Shaping a nanobody against a Thermaceae heat-shock protein

A lone tyrosine on a helix stands out in this site on a Thermaceae heat-shock protein, a surface otherwise made of strands and loops rich in leucine and glutamate. The binder is a 118-residue nanobody with three variable loops, CDR1 to CDR3. All structures and binding effects here are computed predictions, so experiments might tell a different story.

Target sequence: MLEPLDRLETLRKLRELQRRLAELTYQLTGEEVAAWAPPVDVLEEEEAYVLLVDVPGVRPEDLELLEEGSVLTLAGVRHPLPGTYLQEERPYGVFRRTLHLPGPVEEGSAKATLRNGVLEIRLKKAPAKALPL

Starting nanobody: EVQLQESGGGLVQAGGSLRLSCAASGSIPAGSYTGWYRQAPGKQREVVAVIYSFGVTDYVDSVKGRFTISRDNAKNTVYLQMNSLKPEDTAVYYCNVRSFFEGVPDEWGKGTLVTVSS

Residues are numbered sequentially along each chain, not by an antibody scheme. Each mutant is built on and compared with the current lead, the best nanobody so far.

What happens on mutating serine 53 to arginine in CDR2?

Result: The mutant is expected to be a stronger binder and becomes the current lead. The starting nanobody has no reliable placement on the target. Now its Arg53 rests against target Glu61 and hydrogen-bonds to that residue's backbone, with a further backbone hydrogen bond to target Glu64. A long, positive side chain plausibly suits this acidic stretch.

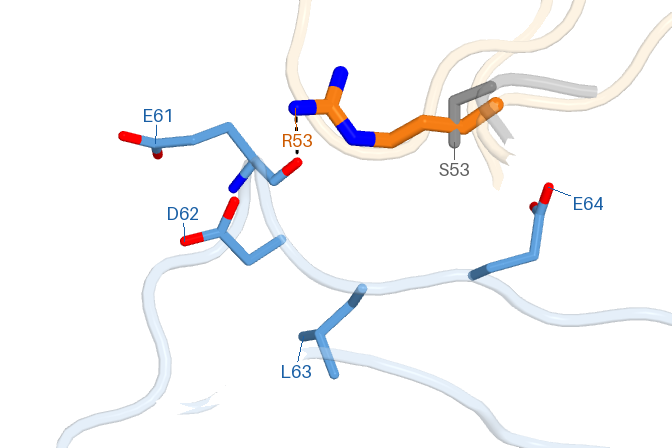
Serine 53 to arginine, with the old binder laid onto the new pose, the old side chain in gray, the new in orange and target Glu61 to Glu64 in blue. In every panel, a dashed line is a polar contact in that particular model; the text goes by what most predictions agree on, which may be fewer bonds.

How does arginine 98 to histidine, in CDR3, fare?

Result: A weaker binder is expected, so arginine stays. Arg98 has no steady partner, whereas His98 lies against target Gly108. That added contact does not explain the decline.

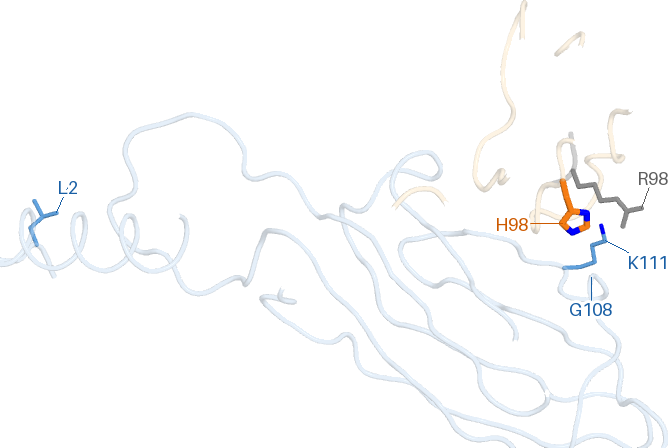
Arginine 98 to histidine, with target Leu2, Gly108 and Lys111.

What does tyrosine 33 to arginine do in CDR1?

Result: This mutant is expected to be a stronger binder, and the mutation is kept. Tyr33 makes no lasting contact, while Arg33 just grazes target Glu107. Attraction between opposite charges may help even without close packing.

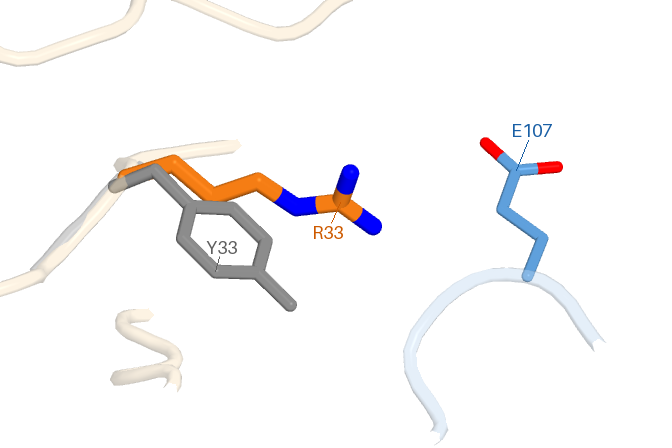
Tyrosine 33 to arginine, with target Glu107.

What comes of combining aspartate 58 to glutamate in CDR2 with serine 99 to glutamate and valine 104 to leucine in CDR3?

Result: The combination is expected to be a much weaker binder and is dropped. In the current lead, Asp58 sits near the like-charged target Glu68, and Ser99 and Val104 brush target Lys111. The mutant cannot be placed with confidence. Extra negative charge may clash with this acidic surface, but the mutations are not separated here.

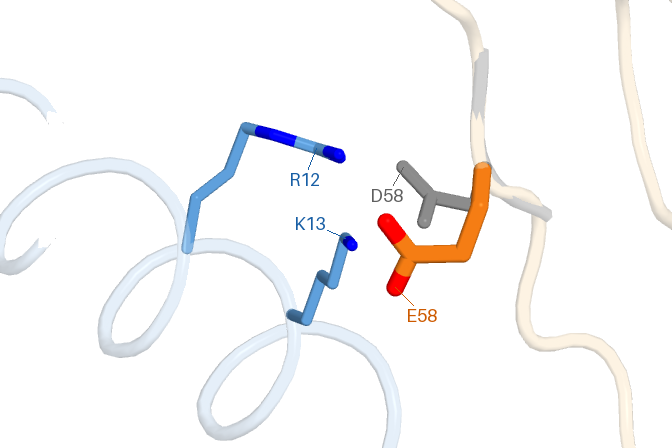
Aspartate 58 to glutamate, with the mutant laid onto the earlier pose and target Arg12 and Lys13 drawn.

What about alanine 30 to serine, valine 56 to leucine and phenylalanine 101 to leucine, one in each CDR?

Result: A far weaker binder is expected, and the current lead stands. Before the change, Ala30 touches target Pro60, Val56 meets target Arg20 and Leu66, and Phe101 lies against target Pro60 and Ala112. Afterward no dependable pose remains. Disturbing any of these fits could be responsible.

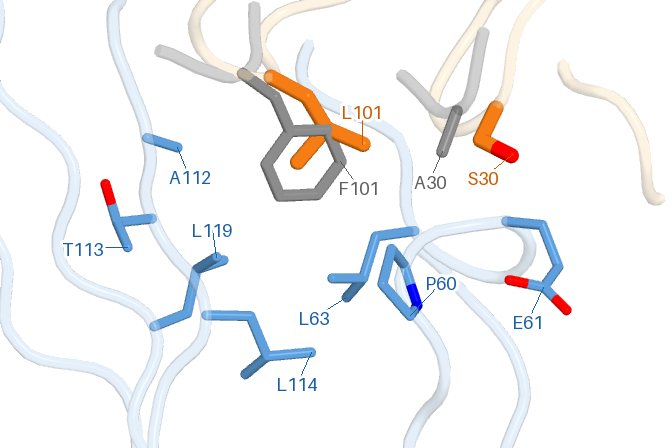
Phenylalanine 101 to leucine and alanine 30 to serine, with target residues including Pro60, Ala112 and Leu119.

How does the nanobody respond to aspartate 58 to isoleucine, together with phenylalanine 100 to tyrosine and glutamate 102 to aspartate in CDR3?

Result: It is expected to be a much weaker binder, so none is kept. In the current lead, Phe100 nestles among target Leu63, Glu64, Leu65 and Ala112, and Glu102 touches target Thr113. Both binder residues hydrogen-bond backbone to backbone with target Ala112. The mutant has no settled pose, despite losing the negative charge at position 58. Burying tyrosine's hydroxyl is one possible cost.

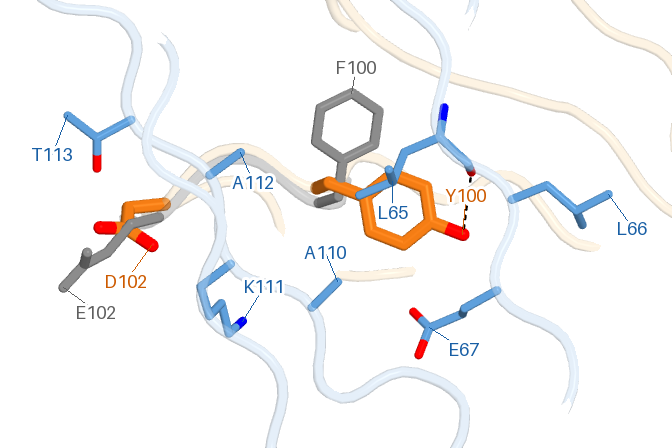
Phenylalanine 100 to tyrosine and glutamate 102 to aspartate, with target Leu65 to Glu67 and Ala110 to Thr113.

What does valine 104 to leucine do by itself?

Result: The mutant is expected to be a weaker binder, and valine remains. The faint contact between Val104 and target Lys111 disappears, and Leu104 finds no replacement. The decline is smaller than when it accompanies glutamates at positions 58 and 99, suggesting that one or both of those add to the harm.

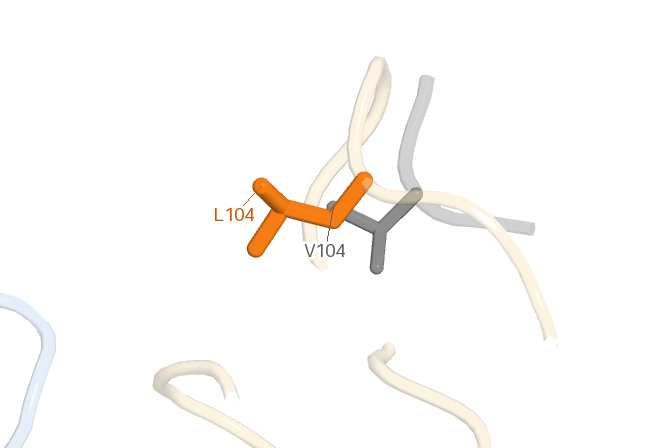
Valine 104 to leucine, with no target residue near enough to draw.

What follows from arginine 33 to leucine?

Result: A weaker binder is expected, so Arg33 stays. Leu33 settles against target Leu66 instead of reaching toward Glu107, and the pose shifts. Binder Val50 also meets target Leu66, while binder Arg53 and Asp58 form salt bridges with target Asp62 and Arg96, respectively. However, binder Ala30 leaves target Pro60, and binder Phe54 loses its packing and backbone hydrogen bond with target Glu64. The gains apparently do not cover the losses.

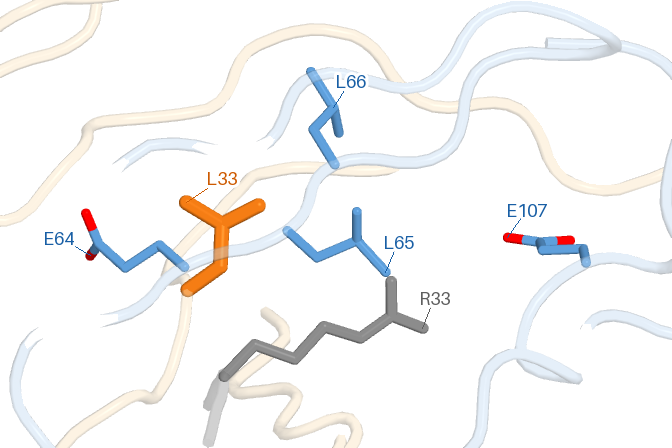
Arginine 33 to leucine, with target Glu64, Leu65, Leu66 and Glu107.

What is the joint effect of tyrosine 52 to leucine, phenylalanine 54 to leucine and aspartate 58 to lysine in CDR2, plus phenylalanine 100 to methionine?

Result: This mutant is expected to be a stronger binder and becomes the current lead. Leu52 keeps the tyrosine's contacts with target Glu64 and Leu66. Leu54 retains target Gly76 and the backbone hydrogen bond to Glu64, adds packing against target Glu32, Ala75 and Val94, and pairs backbones with that Glu32. Lys58 puts a positive charge beside target Glu68, touches target Leu66 and hydrogen-bonds to the backbone of target Glu67. Flexible Met100 keeps the ring's partners and also reaches target Leu119 and Ile121.

The pose shifts too. Binder Gly31 pairs backbones with target Pro60, and binder Arg33 gains a salt bridge to target Glu67 and a hydrogen bond to the backbone of target Leu65. Binder Glu102 slips off target Thr113. Better charge matching and slimmer side chains may both help, but no single mutation can take the credit.

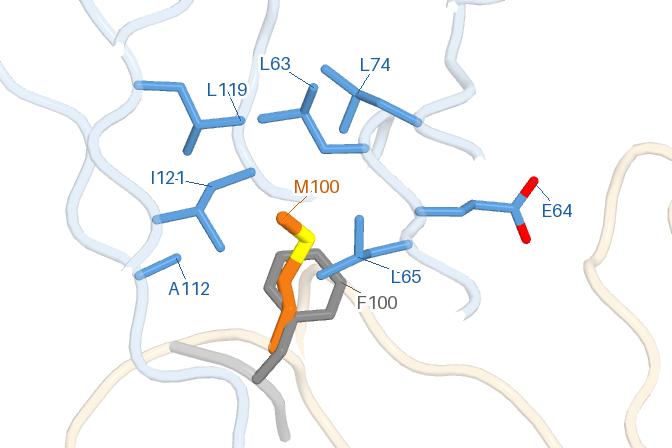
Phenylalanine 100 to methionine, with target residues including Leu63, Leu65, Ala112, Leu119 and Ile121.

How do alanine 30 to serine, leucine 54 to phenylalanine and methionine 100 to tryptophan fare together?

Result: They are expected to give a far weaker binder and are discarded. Ser30 keeps target Pro60 but loses Glu61. Phe54 touches only target Glu64, giving up the leucine's wider network. Trp100 reaches target Ala110 in place of Leu119 and Ile121. Binder Ser99 and Glu102 gain contacts, but binder Gly31 loses its bond to target Pro60, and binder Arg33 and Tyr37 part from target Glu107. The bulkier rings may keep the loops from seating as before.

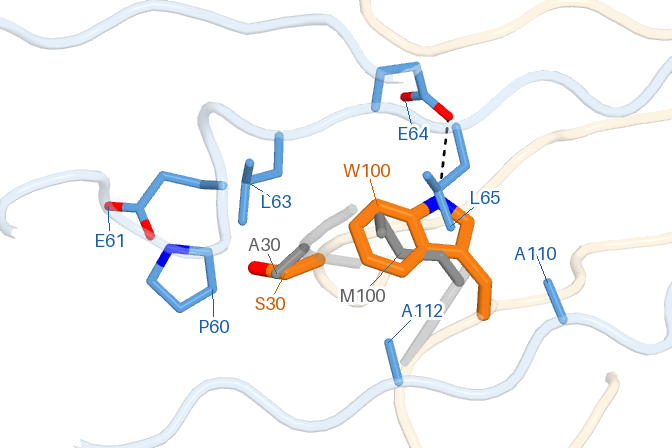
Methionine 100 to tryptophan and alanine 30 to serine, with target residues including Pro60, Leu63, Ala110 and Ala112.

What happens with arginine 33 to tryptophan?

Result: A much weaker binder is expected, and arginine is retained. Arg33 forms salt bridges with target Glu67 and Glu107 and hydrogen-bonds to the backbone of target Leu65. Trp33 merely leans on that leucine, and binder Tyr37 loses target Glu107. With tyrosine and leucine also trailing arginine, positive charge seems to matter here.

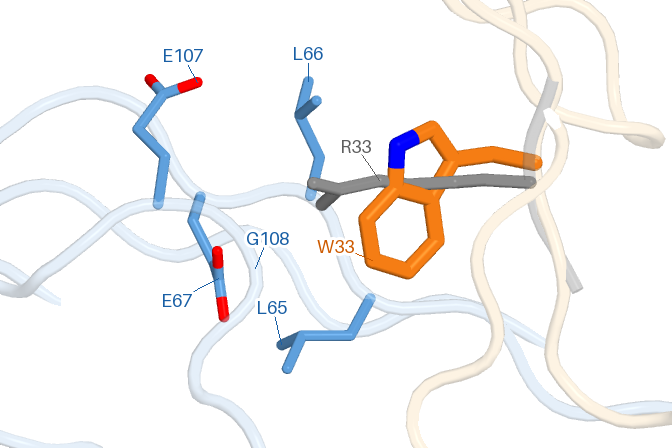
Arginine 33 to tryptophan, with target residues including Leu65, Glu67 and Glu107.

And serine 32 to tyrosine, next door in CDR1?

Result: The mutant is expected to be a far weaker binder and is set aside. Binder Ser32 only skims target Leu63 and Glu64, yet with tyrosine the nanobody has no convincing placement. There may be too little room for a ring, or the loop may change shape.

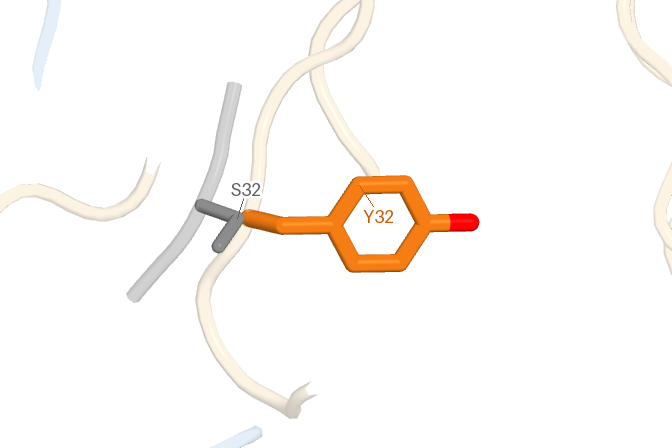
Serine 32 to tyrosine, with no target residue close enough to show.

What does phenylalanine 101 to leucine do alone?

Result: Expect a much weaker binder, so Phe101 stays. Its ring lies against target Pro60, Ala112 and Leu119, and the leucine mutant lacks a reliable pose. Both side chains are hydrophobic, so the ring's size and flatness probably matter. This mutation could also account for the earlier decline when it accompanies Ser30 and Leu56.

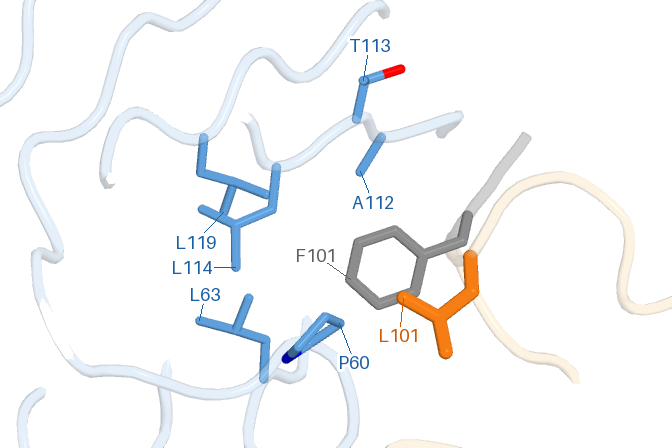
Phenylalanine 101 to leucine, with target residues including Pro60, Ala112 and Leu119.

How does leucine 54 to methionine compare?

Result: The mutant is expected to bind about as well, and the current lead keeps leucine. Met54 preserves the backbone hydrogen bonds and most of the packing, exchanging target Val94 for Val77. Binder Phe101 gains target Thr113, while binder Met100 loses target Leu119 and Ile121. Either nonaromatic hydrophobic side chain appears to fit.

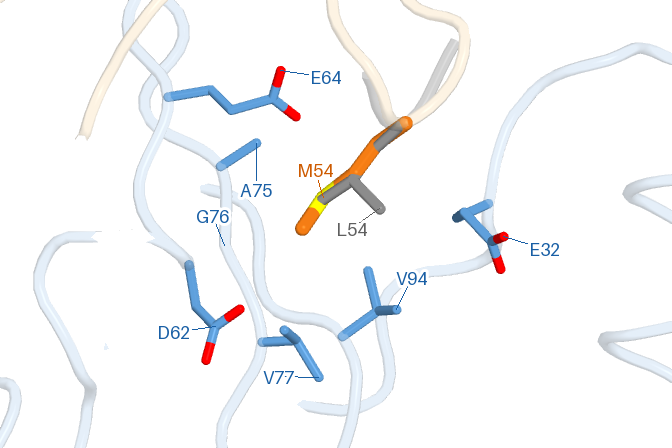
Leucine 54 to methionine, with target residues including Glu32, Ala75, Gly76, Val77 and Val94.

What comes of valine 50 to alanine and glycine 55 to arginine in CDR2, combined with arginine 98 to histidine?

Result: The mutant is expected to be a stronger binder, and all three mutations are kept. Ala50 only brushes target Leu66, where valine sits more closely. Gly55 skims target Gly30 and Glu31, whereas Arg55 reaches the helix, lying against target Tyr26 and hydrogen-bonding to it. His98 still touches target Gly108 and trades the arginine's salt bridge with target Glu107 for a hydrogen bond to the Gly108 backbone.

Elsewhere, binder Lys58 gains salt bridges with target Glu67 and Glu107, and binder Phe101 meets target Thr113. Binder Arg33 loses its bond to target Leu65, and binder Met100 withdraws from target Leu119 and Ile121. Since His98 alone is unfavorable in an earlier background, it may either suit the new surroundings or be carried by its companions.

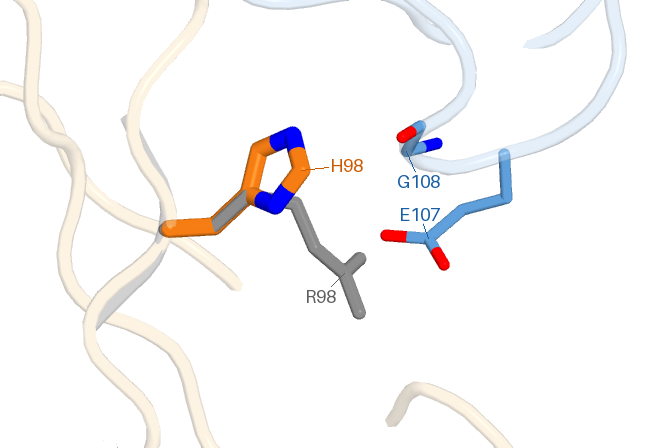
Arginine 98 to histidine, with target Glu107 and Gly108.

This last mutant is the best design overall. Its interface is confidently predicted, and it is expected to be a far stronger binder than the starting nanobody.

Final nanobody: EVQLQESGGGLVQAGGSLRLSCAASGSIPAGSRTGWYRQAPGKQREVVAAILRLRVTKYVDSVKGRFTISRDNAKNTVYLQMNSLKPEDTAVYYCNVHSMFEGVPDEWGKGTLVTVSS

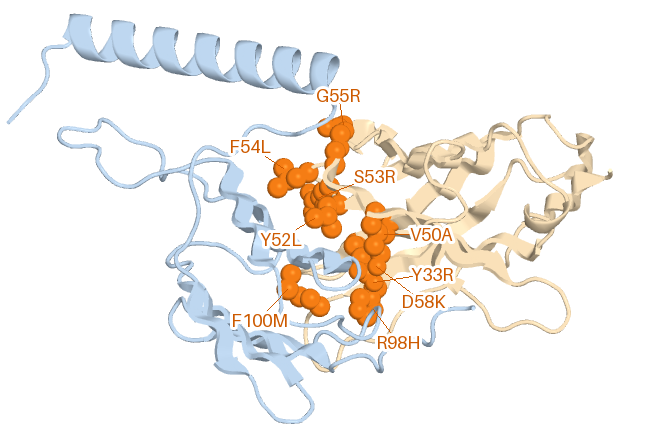
The final complex, with the target pale blue, the binder pale orange and side chains that differ from the start as orange spheres.

Against this target, the predictions favor positive side chains around a hydrophobic center. Single mutations support arginine at binder position 53, near the target's acidic Glu61 to Glu64 stretch, and at 33, between target Glu67 and Glu107. Binder Lys58 beside those latter glutamates and Arg55 against target Tyr26 also look suitable, though both arrive with other mutations. From the framework, binder Tyr37 and Val47 meet target Glu107, and binder Lys64 pairs with target Glu68.

For packing, the predictions favor phenylalanine at binder position 101 and leucine or methionine at 54. Binder Leu52 and Val56 cover target Leu66, and binder Met100 lies against target Leu63 and Leu65, though none of these is tested alone. Backbone hydrogen bonds tie binder Gly31 to target Pro60, binder positions 53 and 54 to target Glu64, and binder positions 100 and 102 to target Ala112.

The predictions argue against hydrophobic replacements for binder Arg33, tyrosine at 32, and leucine at 101 or 104. Less certainly, because the evidence comes from combined mutations, they discourage added negative charge and bulky rings at binder positions 54 and 100.